Substitutions in a minibinder against a plant glutaredoxin-domain protein

The target is a glutaredoxin domain-containing protein from Pentapetalae, a large group of flowering plants. The sequence used here may be just one domain of it.

Target sequence: MQVVKESSSMRMVGESRMESIYERVRLLVSGNAVVVFTMSGCCMCHVVKQLLFGLGVGPTIVELDRDVAGKEIHALLFQLAGDGQQQPVPAVFVGGKFLGGIETVMACHINGTLVPLLKQAGALWL

The binder is a helical miniprotein of 79 residues.

Starting sequence: ESEEEEELIERLVRLVLEFLRIVRRSERAMEAELRRIERIEEEVEDDEQLREQAKIIKRFIKRYIEIIRRRRRRRRRRG

The two are predicted to dock like this:
């Protein structure tokens, strides 16, 4: 697609930026066993961090309000969470796959599946 | 004042972490955590950000208490 033709393809410019954001997120979550996207001042984000730390997991943390692409990543995470989620953070990735937000993380913890997922991803030994 | 806000944030976080620890063990303990968040909600009602966080936490706790109650009612009806 040539740049001259893009005058009728403003959608292509926006999609190229989002493709770059997708790639950045994809590389980050595939390169780290656990990645948590957070915001400053979010109590539930802090809960997820403390829960993982208490299990012996040191997640990679991305604070969206301090990241240059934070608004774009936030929009991406909102799309991943779907219409039923009104809080895109915390967003937890385990083993390169989106696990979910606080509701999913807590459900996995309560039903006993969280630790096995962390072990499968190599984030937890014992 | 800034120290007070940090202390309230820490109390909210600790409350949720304690709830996660007890959620499978005792409905009475879960109800006690609900009463605790309700008290904290009153303490933070003048701080819009903290008030919204407390509301989120309270809604979350109520949801899991109700899920556990429905599971226990279904089991007791059968046996």
């Amino acid at each position: 697609m040539q740049v001259v033709k893009e005058s009728s393809s403003m959608r292509m410019v926006g999609e190229s930026r989002m493709e770059s954001i997708y790639e950045r997120v994809r590389l980050l979550v595939s390169g780290n066993a656990v990645v948590v996207f957070t915001m400053s001042g979010c109590c539930m984000c802090h809960v997820v961090k403390q829960l993982l730390f208490g299990l012996g997991v040191g997640p990679t943390i991305v604070e969206l309000d301090r990241d240059v692409a934070g608004k774009e990543i936030h929009a991406l995470l909102f799309q991943l969470a779907g219409d039923g989620q009104q809080q895109p953070v915390p967003a937890v990735f385990v083993g390169g796959k989106f696990l979910g937000g606080i509701e999913t993380v807590m459900a996995c913890h309560i039903n006993g599946t969280l630790v096995p997922l962390l072990k499968q991803a190599g984030a937890l030994w014992l | 004042e800034s120290e007070e806000e940090e202390e309230l944030i820490e109390r909210l976080v600790r409350l949720v972490l304690e709830f996660l620890r007890i959620v499978r063990r005792s409905e009475r303990a879960m109800e006690a955590e609900l009463r605790r968040i309700e008290r904290i909600e009153e303490e933070v009602e003048d701080d819009e950000q903290l008030r919204e966080q407390a509301k989120i936490i309270k809604r979350f706790i109520k949801r899991y208490i109700e899920i556990i109650r429905r599971r226990r009612r279904r089991r007791r009806r059968r046996g």

The site is mostly helical. One side includes target loop residues G41 and C42, followed by C43, M44, H46, V47, Q50 and L51; the other includes I102, E103, M106, A107, H109, I110 and N111. The binder faces it with its first and third helices and a short stretch of loop. All structures and binding effects here are computed, and none is measured. Each trial makes one substitution in the baseline, the best design up to that point.

1. Binder I57, in the third helix, packs against target M44. Is the binder improved by I57→A? It appears not; predicted binding hardly changes, and the baseline stays. The variant has no reliable pose, so its contacts are unknown, but the isoleucine seems to contribute little at this stage.

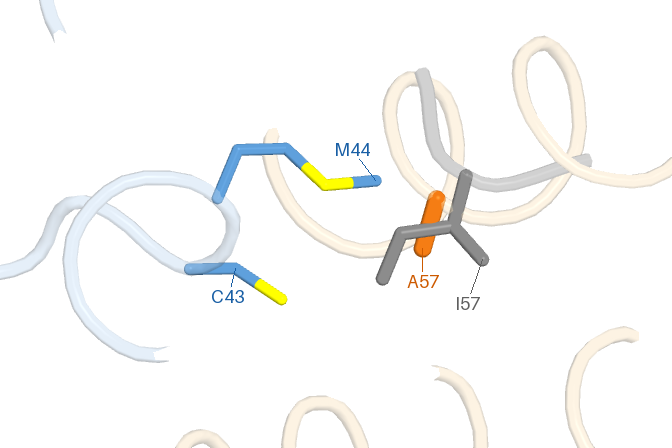
I57→A beside target C43 and M44, with the old side chain gray, the new one orange and target residues blue. Only one of the repeated predictions is pictured each time, with dashes for its possible hydrogen bonds; the text goes by what most predictions agree on, which may be fewer bonds.

2. Binder L20, in the first helix, rests on target M106 and H109. Is the L20→V variant a poorer binder than the baseline? No, it is predicted to be about equivalent, and leucine stays. The shorter valine keeps M106 and loses H109, a contact that apparently counts for little in this design.

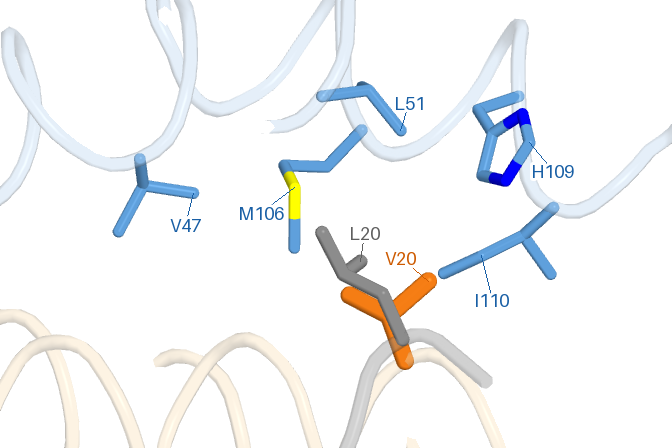
L20→V with target V47, L51, M106, H109 and I110.

3. L20→Y puts an aromatic ring in place of the same leucine, which lies against target M106 and H109. Should it be considered a gain-of-binding variant? No, the computed effect is neutral, and it is set aside. Its placement is too uncertain to show how the ring is accommodated.

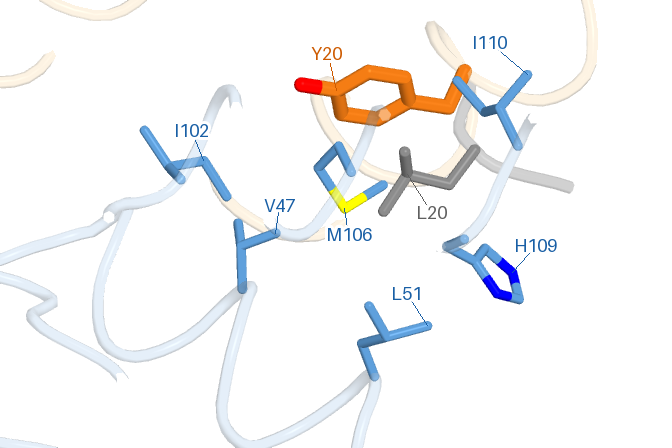
L20→Y with target V47, L51, I102, M106, H109 and I110.

4. Binder R24, in the loop after the first helix, leans on target I110 and hydrogen-bonds to its backbone. How would binding shift with R24→M? It is predicted to stay about the same, so arginine remains. No dependable pose emerges. A methionine side chain cannot donate a hydrogen bond, which suggests that this baseline does not rely on one from the arginine.

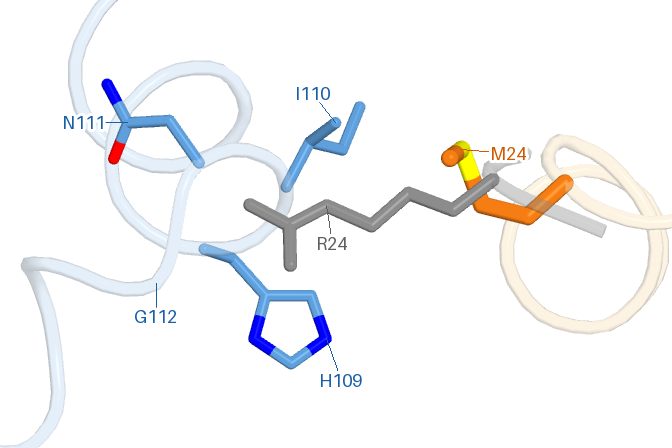
R24→M with target H109, I110, N111 and G112.

5. Binder L12, in the first helix, packs on target C43. Is L12→I tolerated without loss of affinity? Yes, predicted affinity even improves, and I12 enters the baseline. Isoleucine also touches C43, while binder F60 loses contact with target M44. These contacts do not explain the gain, although branching closer to the backbone may give a better fit against the cysteine.

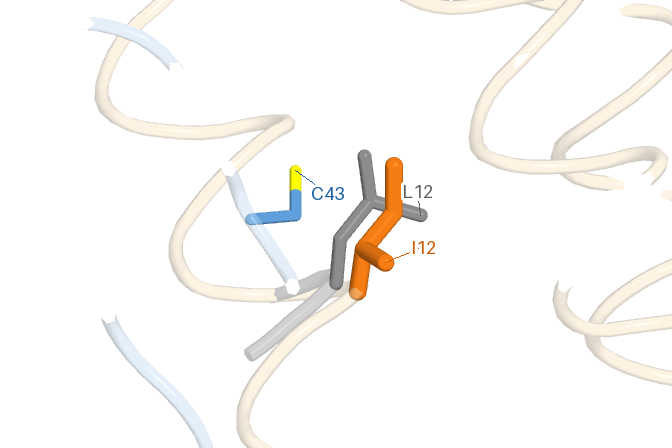
L12→I beside target C43.

6. Binder V13, next along the helix, sits against target C43, H46 and V47. Is the binder improved by V13→M? It appears not; predicted binding worsens sharply, and valine stays. The variant cannot be placed with confidence. A plausible reading is that the helix runs too close to the target here to admit a long side chain.

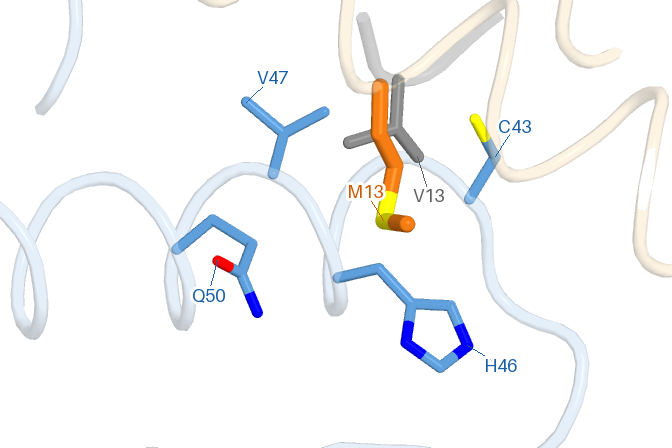
V13→M with target C43, H46, V47 and Q50.

7. Binder Y64, in the third helix, lies on target I110. Is the Y64→S variant a poorer binder than the baseline? Yes, it is predicted to be poorer, and it is dropped. Its pose is uncertain, but a small, polar serine probably cannot cover the nonpolar isoleucine as a ring does.

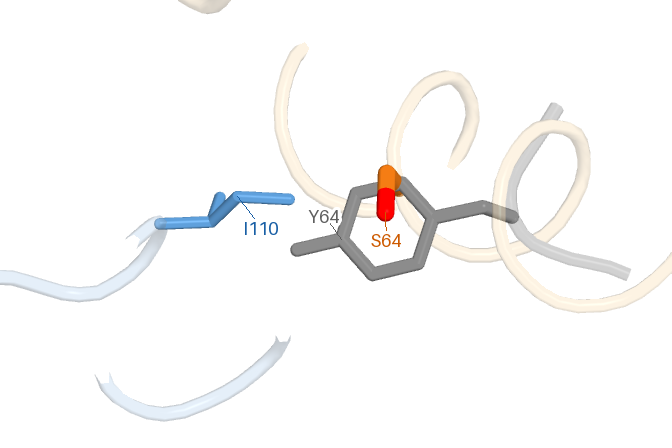
Y64→S beside target I110.

8. Binder I56, also in the third helix, has no consistent contact with the target. Should I56→M be considered a gain-of-binding variant? Yes, it gains predicted binding, and M56 joins I12 in the baseline. Methionine reaches target M44, I102 and E103. Its longer, flexible chain likely spans a gap that isoleucine leaves open, touching both sides of the site.

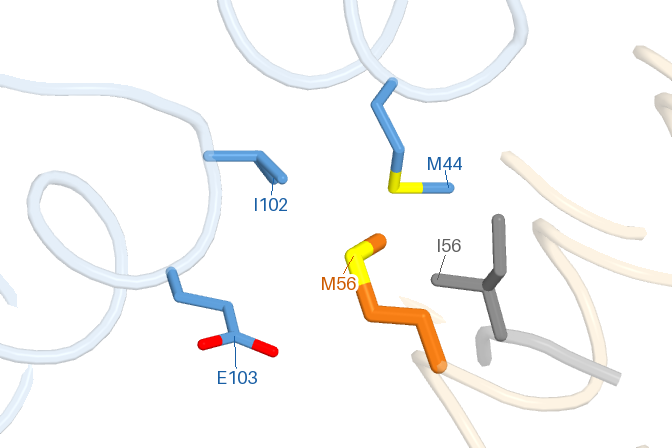
I56→M with target M44, I102 and E103.

9. Binder Y64 still rests on target I110. How would binding shift if the binder took on Y64→W? It is predicted to strengthen, and W64 is carried forward. Tryptophan covers target A107 as well as I110, and the broader ring probably buries more nonpolar surface. Other contacts move too. Binder Q53 gains a hydrogen bond to the backbone of target G41, binder R63 takes over from R59 in a salt bridge with target E103, and binder M56 slips off E103.

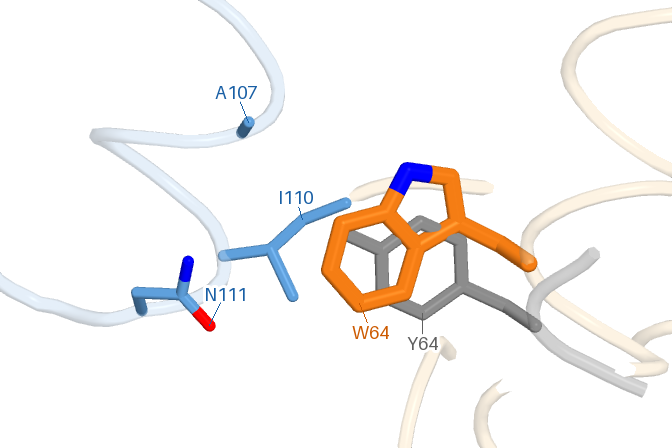
Y64→W with target A107, I110 and N111.

10. Binder W64 now spans target A107 and I110. Is W64→F tolerated without loss of affinity? No, much of the predicted affinity is lost, and tryptophan stays. There is no trustworthy pose to inspect. With tyrosine also falling short of tryptophan, the inference is that this position needs the breadth of the double ring, beyond simply being aromatic.

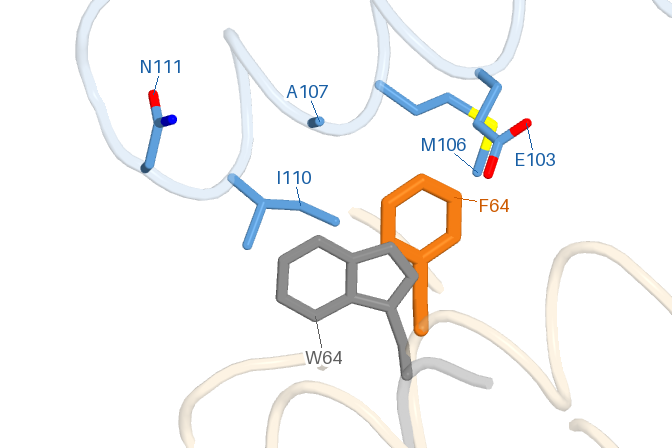
W64→F with target E103, M106, A107, I110 and N111.

11. Binder L17, in the first helix, packs against target Q50 and L51. Is the binder improved by L17→V? It appears not; modelled binding is far weaker, and leucine is retained. Valine only grazes Q50 and no longer reaches L51. Binder V13 also loses target C43, and binder Q53 its bond to target G41, so the shorter side chain may unsettle the interface well beyond its own position.

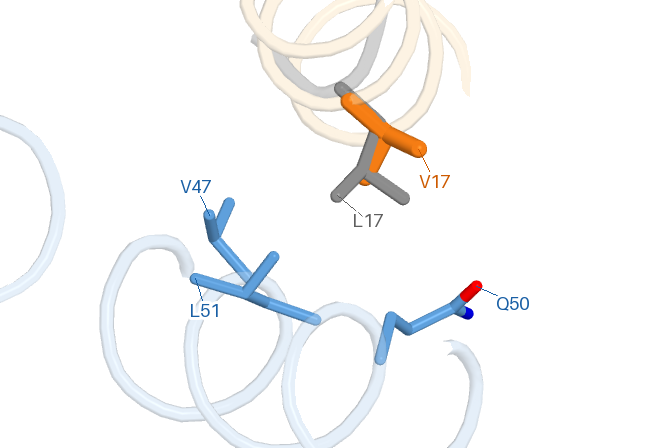
L17→V with target V47, Q50 and L51.

12. In the present baseline, binder L20 touches target M106, H109 and I110. Is the L20→M variant a poorer binder? Yes, by prediction it is, and it is not adopted. Methionine keeps M106 and H109 but trades I110 for target L51. The flexible chain may fill this space less snugly than branched leucine.

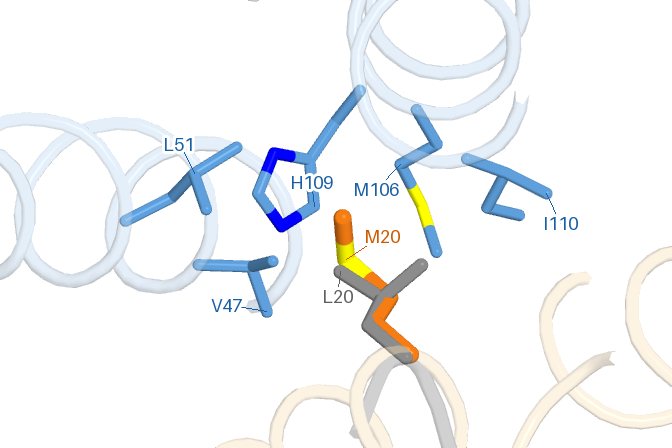
L20→M with target V47, L51, M106, H109 and I110.

13. Binder L50, in the third helix, only brushes target C43. Should L50→A be considered a gain-of-binding variant? No, it loses predicted binding, so L50 remains. Alanine makes no lasting contact with the target, and binder V13 loses C43 as well. The leucine may matter mainly by holding its neighbors in position.

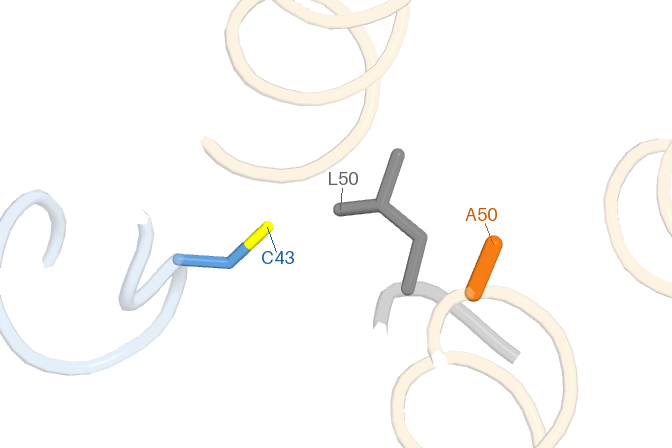
L50→A beside target C43.

14. Binder Q53, in the third helix, hydrogen-bonds to the backbone of target G41 and C43 and packs against C42 and C43. How would binding shift with Q53→K? It is expected to weaken greatly, and glutamine stays. The variant's own pose is unreliable. Glutamine's neutral amide can both donate and accept hydrogen bonds, which suits exposed backbone; lysine's side chain only donates, and its charge may be costly to bury here.

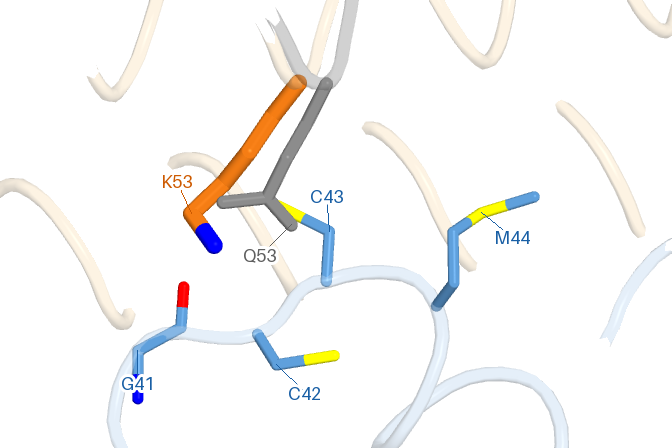
Q53→K, with the variant laid onto the earlier design's pose, beside target G41, C42, C43 and M44.

15. Binder L20 contacts target M106, H109 and I110, and the baseline has acquired I12, M56 and W64 since trial 2. Is L20→V tolerated here without loss of affinity? No, predicted affinity falls steeply, and leucine stays. Valine touches the same target residues, so the contacts alone do not account for the drop. Since this substitution was neutral in the starting design, the improved interface may depend more on an exact fit at this position.

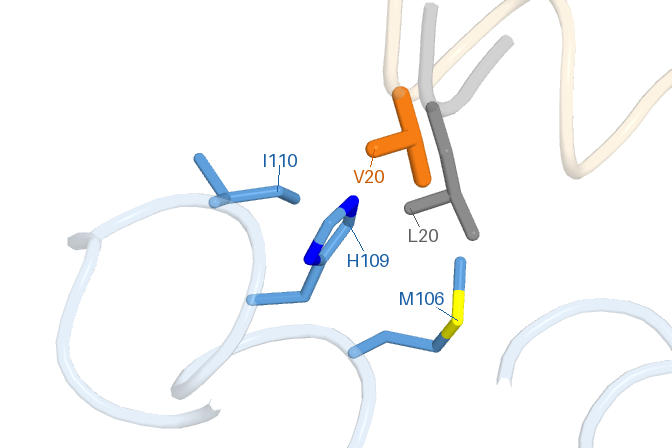
L20→V with target M106, H109 and I110.

16. Binder V13 lies against target C43, H46 and V47. Is the binder improved by V13→A? It appears not; predicted binding is about the same, and valine is kept. Alanine retains only H46, but binder L17 picks up target V47, and binder F60 picks up target M44 and I102. These shifts may offset the loss. Taken with trial 6, the position seems to accept a smaller side chain much more readily than a longer one.

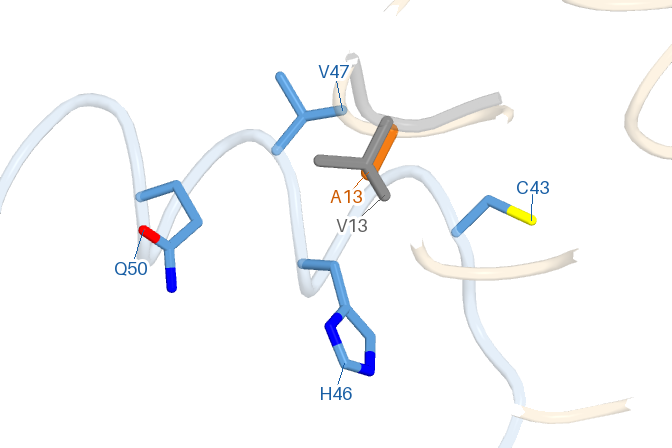
V13→A with target C43, H46, V47 and Q50.

17. Binder L20 still sits on target M106, H109 and I110. On this baseline, is the L20→Y variant a poorer binder? Yes, it is predicted to be far poorer, and it is discarded. No pose is settled enough to show why. Tyrosine, like valine, was neutral in the starting design, which again suggests that the position has grown selective for leucine's size and shape.

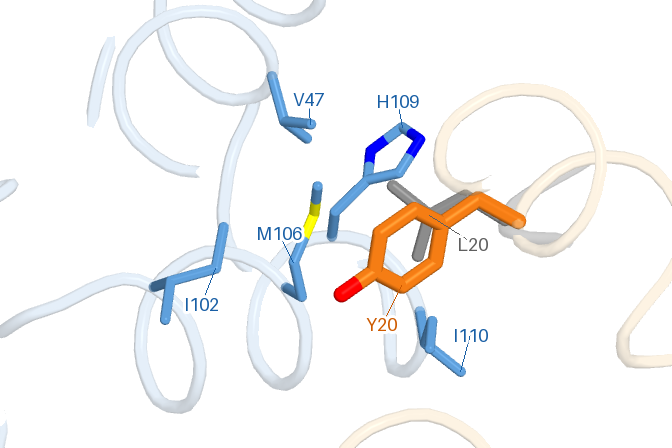
L20→Y with target V47, I102, M106, H109 and I110.

18. Binder I57 packs against target M44. Should I57→F be considered a gain-of-binding variant? Yes, computed binding improves, and F57 enters the baseline. Phenylalanine contacts target M106 instead of M44. Binder Q53 exchanges its backbone hydrogen bond with target G41 for one with M44, binder M56 regains target E103, and binder V13 leaves target H46. Alanine was neutral here in the starting design, so the gain plausibly comes from the ring reaching a surface that isoleucine misses; aromatic rings often pack well against methionine.

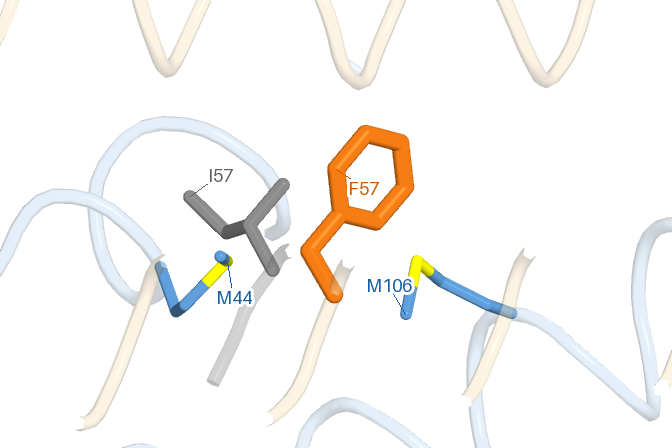
I57→F with target M44 and M106.

The best design overall carries L12→I, I56→M, Y64→W and I57→F. It is predicted to bind far better than the starting design, and its interface is modelled with confidence.

Final sequence: ESEEEEELIERIVRLVLEFLRIVRRSERAMEAELRRIERIEEEVEDDEQLREQAKMFKRFIKRWIEIIRRRRRRRRRRG

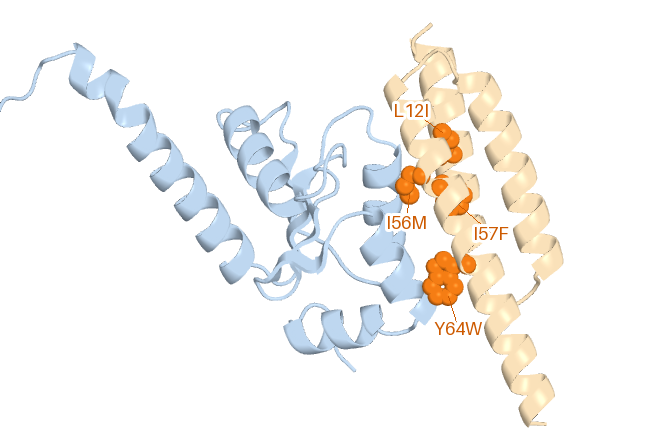
The whole final complex, with the target pale blue, the binder pale orange and the side chains that differ from the start as orange spheres.

What does this target want from a binder? The predictions favor a largely nonpolar face with closely matched side chains. On the binder's first helix, that means isoleucine at 12 against target C43, a small residue at 13, leucine at 17 to reach target Q50, and leucine at 20 against target L51, M106, H109 and I110. On the third helix, they favor long or broad side chains: methionine at 56 across target M44, I102 and E103, phenylalanine at 57 on M106, and tryptophan at 64 over A107, I110 and N111. Binder L50 is worth keeping despite its slight contact.

Among polar residues, the predictions favor glutamine at binder position 53, bonded to the backbone of target C43 and M44. Binder R63 pairs with target E103, and binder I9, V16, V23 and F60 add packing, but none of these is tested by substitution. Binder R24 bonds to the backbone of target I110, though it appears replaceable in the starting design.

The predictions disfavor methionine at 13, valine at 17, alanine at 50, lysine at 53 and the smaller residues tried at 64. They also disfavor valine, methionine and tyrosine at 20 in the improved interface, where a substitution that once looked harmless can carry a large predicted cost.